# Side-chain replacements in a minibinder against a hemerythrin-like protein

The target is a hemerythrin-like domain-containing protein from Gammaproteobacteria.

Target sequence: MPDFPFPQPAPGFDDPLGLLRACHMRMLMHCSTLEKLPAQIDAGKQAELQETVEKIRHYFNTAAHLHHQDEERDLFPLLEEQSPDFNAAVRELSAQHPELESAWRELDARLAELDRIDDSAALDARIRAFTNAYRQHIQHEEQKVLMPAEQALNDADRKRLGRAMARRRNVAEDALPDSLK

Starting binder: SPNGKEELTEEEIEELREIVEEMRANPEYITMIVNLVIFMAREVVEEGKISEVEIEAQISVLEEALEKNPEFRRQLERILRILRRLLRRVRQ

Predicted structure:
Amino acid sequence: MPDFPFPQPAPGFDDPLGLLRACHMRMLMHCSTLEKLPAQIDAGKQAELQETVEKIRHYFNTAAHLHHQDEERDLFPLLEEQSPDFNAAVRELSAQHPELESAWRELDARLAELDRIDDSAALDARIRAFTNAYRQHIQHEEQKVLMPAEQALNDADRKRLGRAMARRRNVAEDALPDSLK
Amino acid sequence: SPNGKEELTEEEIEELREIVEEMRANPEYITMIVNLVIFMAREVVEEGKISEVEIEAQISVLEEALEKNPEFRRQLERILRILRRLLRRVRQ
């Protein structure tokens, strides 16, 4: 029953730009969920939030970091090989990654003690600062990097990127899509 | 096993599929917003457990998308009705 017949498959490592966009969409949804937490805490629902908050924390502590590495170690160098026109955007976006990770670490420390939060307005301000910065970062990456990358990367470049992303995640070679051999 | 409370019904899943197919058939559907809606619909179908606060967040995102993309009003309103029904079931 839940095998849903959407006409397009979920992205795999043979569609690395699609995977990066899917990660961006997941980040945006988590940001929207984070923004709901202060009102839920005001309603006394901390216990009901624990599982969802741990899911978000896990994502930003693991998958989000891997996403930044995919970009910094694989995607951005490939684009710089294609054209110096990418250099300014790549430098700006790379510099933002440690700032976002630092902002997450500060927010994560508060979320680790969700049941001890007594100032929901202070939490809301910290959440909004984080989510606004992350949304702006994603918007700039989509416009300056991912959209142009669809034109700039050929099939061999995409396969190289996809294999690197899979290797970073310790995906066994026999579990890769056949096109990535 | 599903008791209908935290899951979409078969009829709701089919309606989502029809909406997504309608959006894809429109030649203007290759946009960031269309891809976000398709991603969200897939997430709702494929996630085993979607919490009340996650559904509320998805509704807020779609309400913003509706405001900014009136050309998709019919489709987005149908998706919102499905999610609002799901939210009511989760709250019971």
């Amino acid at each position: 029953m839940p095998d849903f017949p959407f006409p397009q498959p979920a992205p795999g490592f043979d569609d690395p730009l699609g995977l990066l966009r899917a990660c961006h969409m997941r980040m945006l949804m988590h940001c929207s969920t984070l923004e709901k937490l202060p009102a839920q805490i005001d309603a006394g629902k901390q216990a009901e939030l624990q599982e969802t908050v741990e899911k978000i924390r896990h994502y930003f502590n693991t998958a989000a970091h891997l996403h930044h590495q995919d970009e910094e170690r694989d995607l951005f160098p490939l684009l710089e090989e294609q054209s110096p026109d990418f250099n300014a955007a790549v430098r700006e976006l790379s510099a933002q990654h440690p700032e976002l990770e630092s902002a997450w670490r500060e927010l994560d420390a508060r979320l680790a003690e969700l049941d001890r939060i007594d100032d929901s307005a202070a939490l809301d301000a910290r959440i909004r600062a984080f989510t606004n910065a992350y949304r702006q970062h994603i918007q700039h990456e989509e416009q300056k990097v991912l959209m142009p990358a669809e034109q700039a990367l050929n099939d061999a470049d995409r396969k190289r990127l996809g294999r690197a992303m899979a290797r970073r995640r310790n995906v066994a070679e026999d579990a890769l899509p056949d096109s990535l051999k | 096993s599903p008791n209908g409370k935290e899951e979409l019904t078969e009829e709701e899943i089919e309606e989502l599929r029809e909406i997504v197919e309608e959006m894809r058939a429109n030649p203007e559907y290759i946009t960031m917003i269309v891809n976000l809606v398709i991603f969200m619909a897939r997430e709702v179908v494929e996630e085993g457990k979607i919490s009340e606060v996650e559904i509320e967040a998805q509704i807020s995102v779609l309400e913003e998308a509706l405001e900014k993309n009136p050309e998709f009003r019919r489709q987005l309103e149908r998706i919102l009705r499905i999610l609002r029904r799901l939210l009511r079931r989760v709250r019971q």

All structures and binding effects described here are computed, not measured.

## Round 1: R17Y, E43Q, V61L

With R17Y, E43Q and V61L, the binder ranks lower than the starting design, which remains the current lead. In helix 1, Y17 rests against target P7, whereas arginine only grazes target P5. In helix 2, neutral Q43 gives up the salt bridge to target R26, and in helix 3, L61 adds no real contact. The lost charge pair is a plausible cost, but no replacement is tested alone.

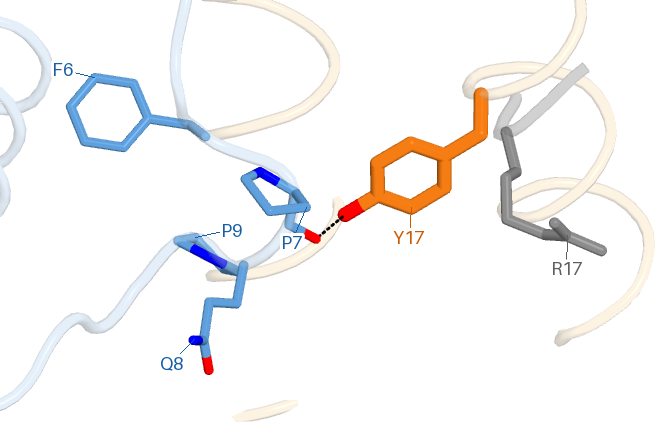
R17Y near target F6, P7, Q8 and P9, with the old side chain gray, the new one orange and target residues blue. Dashes in these pictures mark polar contacts in a single prediction; the text goes by what most predictions agree on, which may be fewer bonds.

## Round 2: R24W, E54Y, E56G

The combination R24W, E54Y and E56G ranks far lower. No reliable binding arrangement emerges. Binder R24 in helix 1 is marginal in the current lead, but in helix 3, E54 pairs with target K55 and E56 hydrogen-bonds to target Q40. Removing both carboxylates while placing flexible glycine in a helix may undermine this patch.

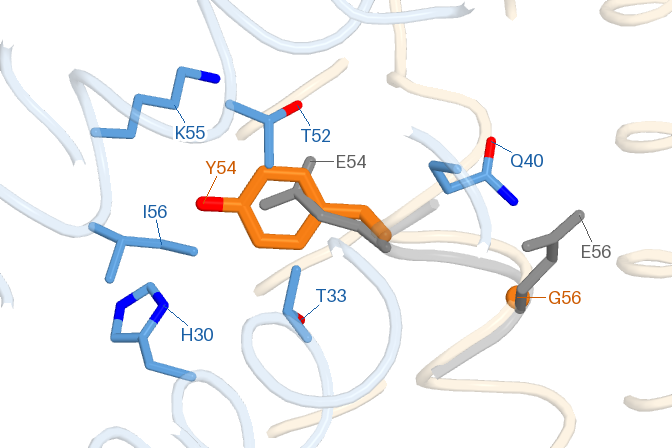
E54Y and E56G with target H30, T33, Q40, T52 and K55.

## Round 3: V45I

V45I leaves the ranking essentially unchanged and is not kept. Neither side chain at this helix 2 position holds a steady target contact, consistent with a tolerated extra carbon. Nearby, binder R42 trades its contacts with target F6 and Q8 for one with target A10.

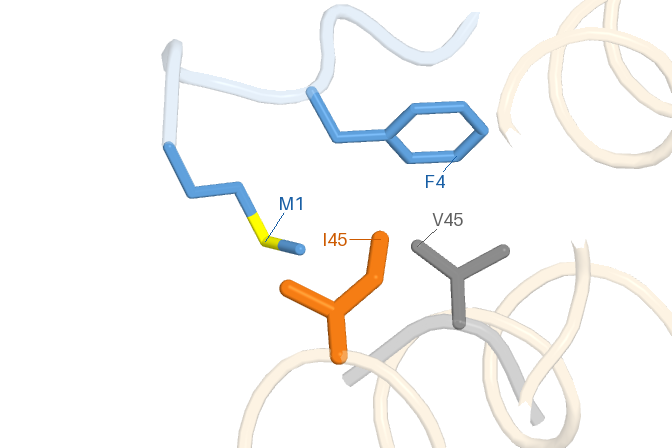
V45I with target M1 and F4.

## Round 4: A57K

A57K ranks far lower. The alanine in helix 3 fits against target S32 and T33, and with lysine the complex cannot be placed with confidence. A long, charged side chain probably has no room where the two helices approach so closely.

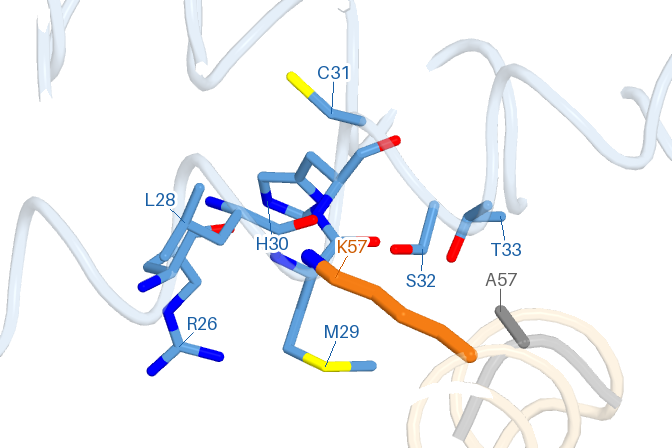
A57K with target M29, H30, S32 and T33.

## Round 5: M40W

M40W ranks higher and becomes the current lead. Both side chains reach from helix 2 to target M29, but the indole offers a broader surface, which may suit the flexible, nonpolar methionine. Binder L36 now also meets target M29, and binder K5 gains a salt bridge to target E51. The gain comes despite binder R91 approaching the like-charged target K45.

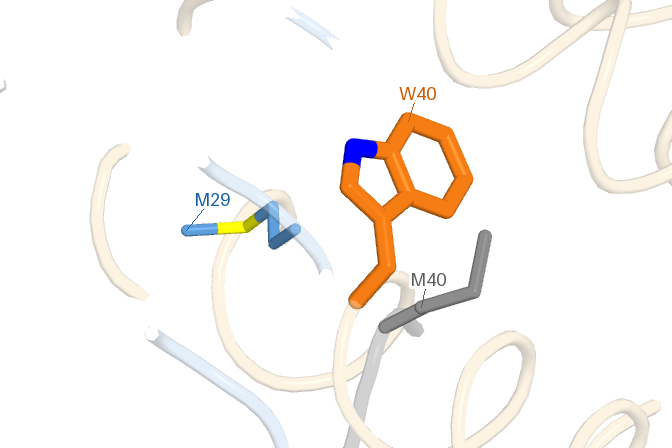
M40W beside target M29.

## Round 6: A41N

Replacement A41N ranks far below the current lead. Neither residue contacts the target steadily, yet the binder shifts, losing its K5 salt bridge and the contact between its M32 and target E142. Asparagine favors helices less than alanine does, so it may disturb helix 2 right beside W40.

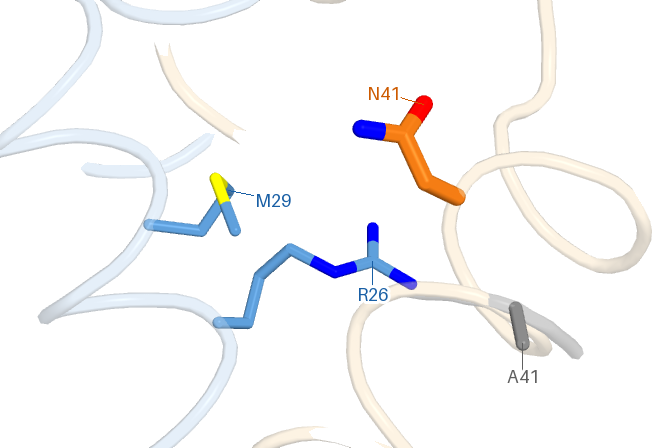
A41N with target R26 and M29.

## Round 7: E46M

With E46M, the design ranks much lower. This helix 2 position has no persistent target partner before or after. Binder helix 1 rearranges its contacts with target P5 and F6, and the K5 salt bridge disappears, but the local contacts do not explain why.

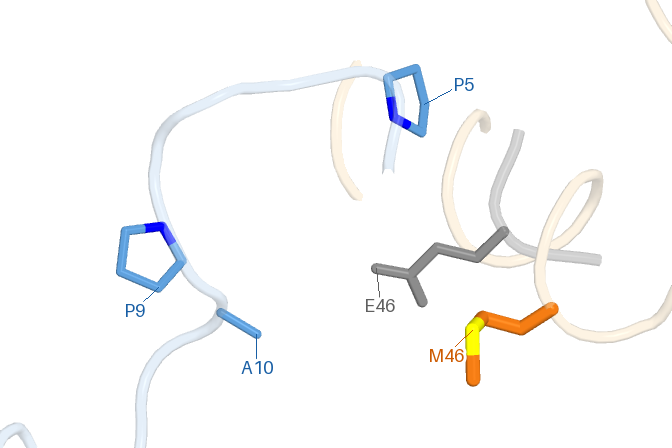
E46M with target P5, P9 and A10.

## Round 8: A57K

A57K, now on the W40 background, again ranks far lower. The alanine's fit against target S32 and T33 gives way to an uncertain binding position. Tryptophan at binder position 40 evidently does not offset the lysine.

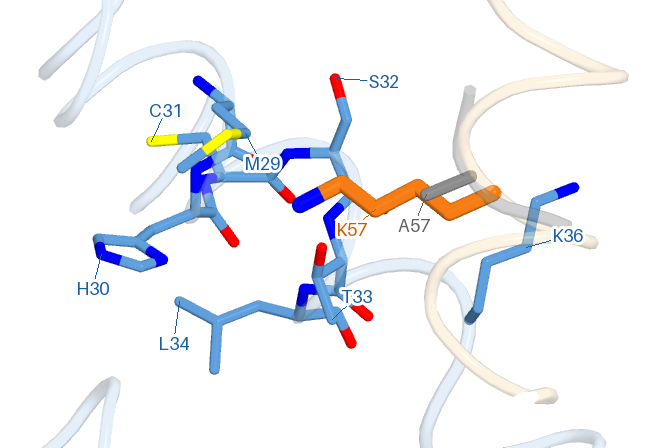
A57K with target M29, S32, T33 and K36.

## Round 9: E14S, L36V, E54Y

Together, E14S, L36V and E54Y rank far lower, and the binder moves on the target. Position 14 in helix 1 stays out of steady contact. In helix 2, L36 spans target M25, L28 and M29, while the shorter valine reaches only M25. Y54 hydrogen-bonds to target H30 and adds packing, but forfeits the salt bridge to target K55, which binder E47 takes up. Reduced nonpolar coverage and the changed charge pairing could both contribute.

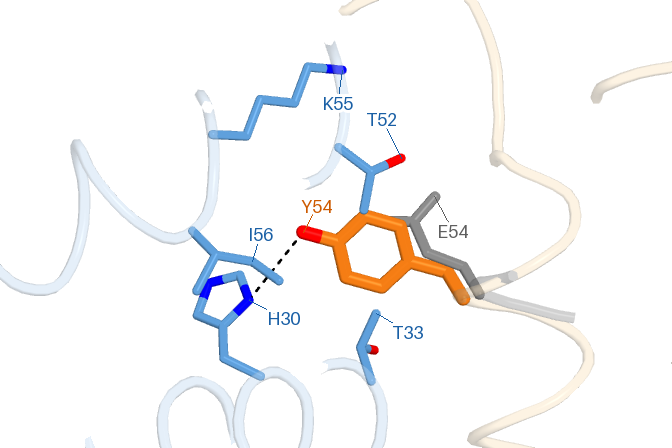
E54Y with target H30, T33, T52 and K55.

## Round 10: R17P, E56P, A57F

The variant carrying R17P, E56P and A57F ranks far lower and has no dependable docked structure. Binder R17 had hydrogen-bonded to the backbone of target P5, and E56 to target Q40. Prolines remove these side chains and tend to break helices, while F57 brings a large ring to the close contact with target S32 and T33. Any of the three could be responsible.

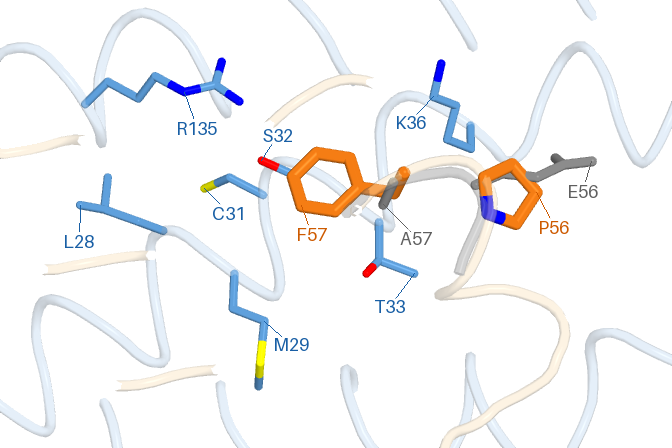
A57F and E56P with target M29, S32, T33 and K36.

## Round 11: V61T

V61T ranks far lower. Valine in helix 3 only brushes target S32, whereas threonine hydrogen-bonds to it, and binder K5 loses its salt bridge. The contacts hardly account for so large a drop, but they show that an added hydrogen bond need not improve predicted binding.

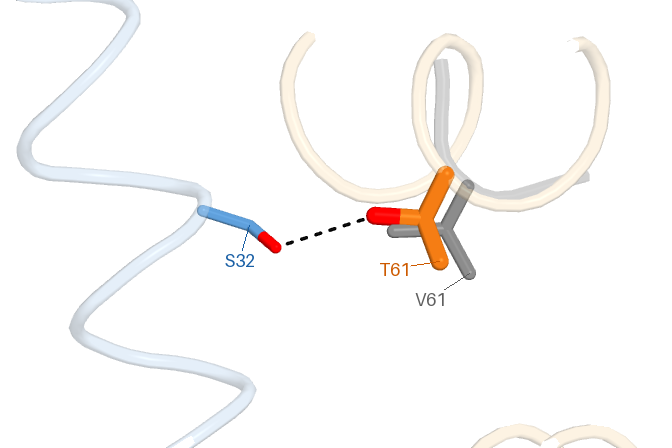
V61T beside target S32.

## Round 12: E47I

E47I ranks lower. The helix 2 glutamate lies just within reach of target K55, while isoleucine makes no steady contact, and the K5 salt bridge is also lost. Even a loosely placed negative charge may be useful near this target lysine.

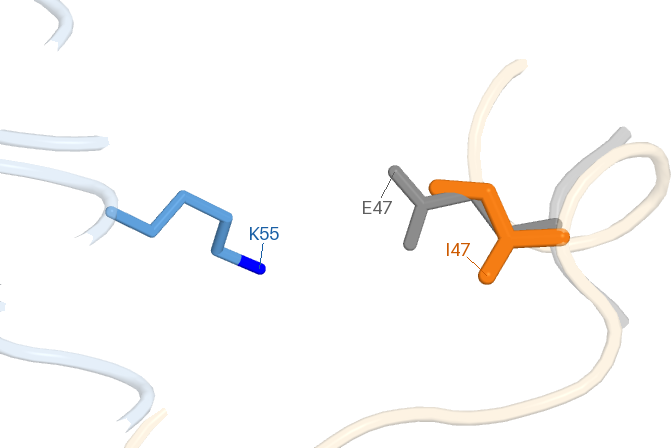
E47I with target K55.

## Round 13: A41G

With A41G, the design ranks far lower. Glycine, like alanine, has no steady target partner, but the binder shifts and its R17 leaves target P5 and F6. Since both a larger and a smaller residue fare poorly here, alanine probably serves by supporting helix 2.

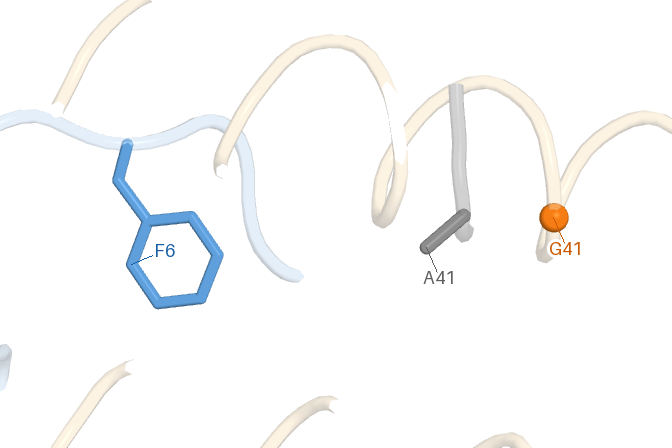
A41G with target F6.

## Round 14: N35Q

N35Q ranks higher and is carried forward alongside W40. In helix 2, asparagine contacts target M25, while the longer glutamine lies against target F4. The binder repositions: its Y29 meets target D3 and F4 and its R24 meets target F6, while its R17 lets go of target P5 and F6. Greater reach toward the target's N-terminal segment, or glutamine's stronger helix preference, may explain the gain.

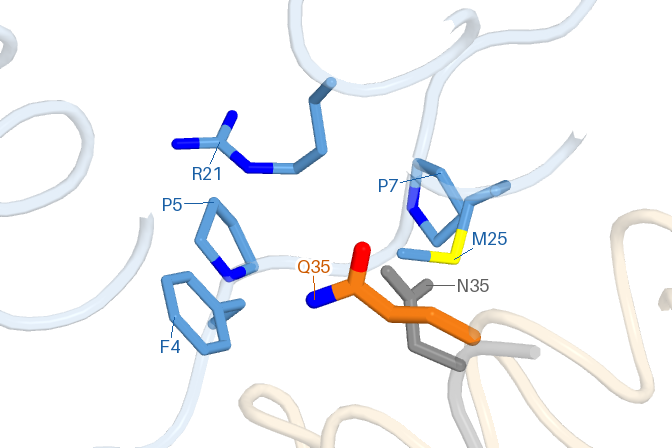
N35Q with target F4, P5, P7, R21 and M25.

## Round 15: E28V

E28V ranks far below the current lead. The loop glutamate only skims target F4, P5 and F6, and valine holds no steady contact. However, binder Y29 loses contacts and binder I30 loses a backbone hydrogen bond to target F4. A branched, nonpolar residue may reshape the loop that presents them.

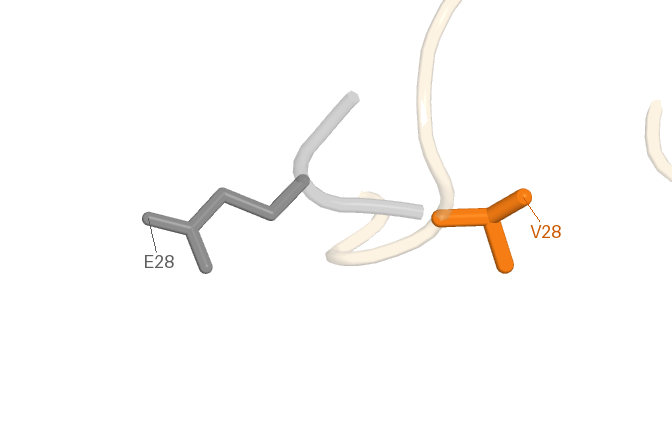
E28V in the binder, with no target residue close enough to be drawn.

## Round 16: I33D, Q58F, E67K

The set I33D, Q58F and E67K ranks higher and is kept. Position 33 in helix 2 and positions 58 and 67 in helix 3 lack steady target contacts before and after. Binder R24 moves from target F6 to Q8, binder F39 regains target A22, and binder Y29 leaves target D3 and F4. The benefit appears indirect and cannot be assigned to one replacement.

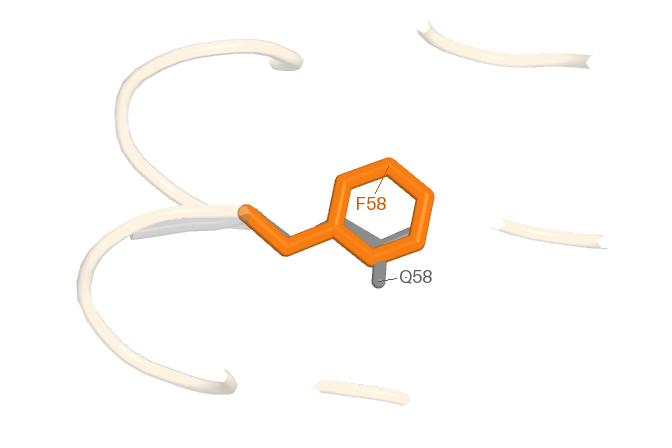
Q58F in the binder, with no target residue close enough to be drawn.

## The resulting design

The best design carries I33D, N35Q, M40W, Q58F and E67K. It ranks far higher than the start, and its interface is predicted with confidence.

Final binder: SPNGKEELTEEEIEELREIVEEMRANPEYITMDVQLVIFWAREVVEEGKISEVEIEAFISVLEEALKKNPEFRRQLERILRILRRLLRRVRQ

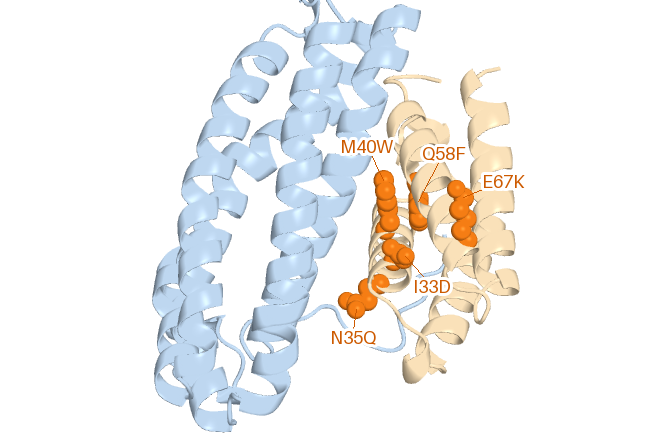
The final complex, with the target pale blue, the binder pale orange and side chains that differ from the start as orange spheres.

## What the predictions favor

The predictions favor large nonpolar side chains over target M25, L28 and M29, supplied by binder L36, F39 and W40. Tryptophan at 40 and glutamine at 35 are the individually supported gains. Binder V53 fills a patch around target T33, L49 and T52, while position 57 appears to need a small residue such as alanine. Binder R17, V20, R42 and V45 gather around target F6, although contacts with this N-terminal segment vary between designs.

Around this core, the modelled interface pairs binder E43 with target R26, binder E47 and E54 with target K55, and binder E52 with target K45. Binder K5 pairs with target E51, and binder E56 hydrogen-bonds to target Q40. Most of these pairings are not tested in isolation.

The predictions argue against lysine at binder position 57, threonine at 61, and removing the acids that face target basic residues. They also favor keeping binder E28, A41 and E46, whose replacement is costly despite little direct contact with the target.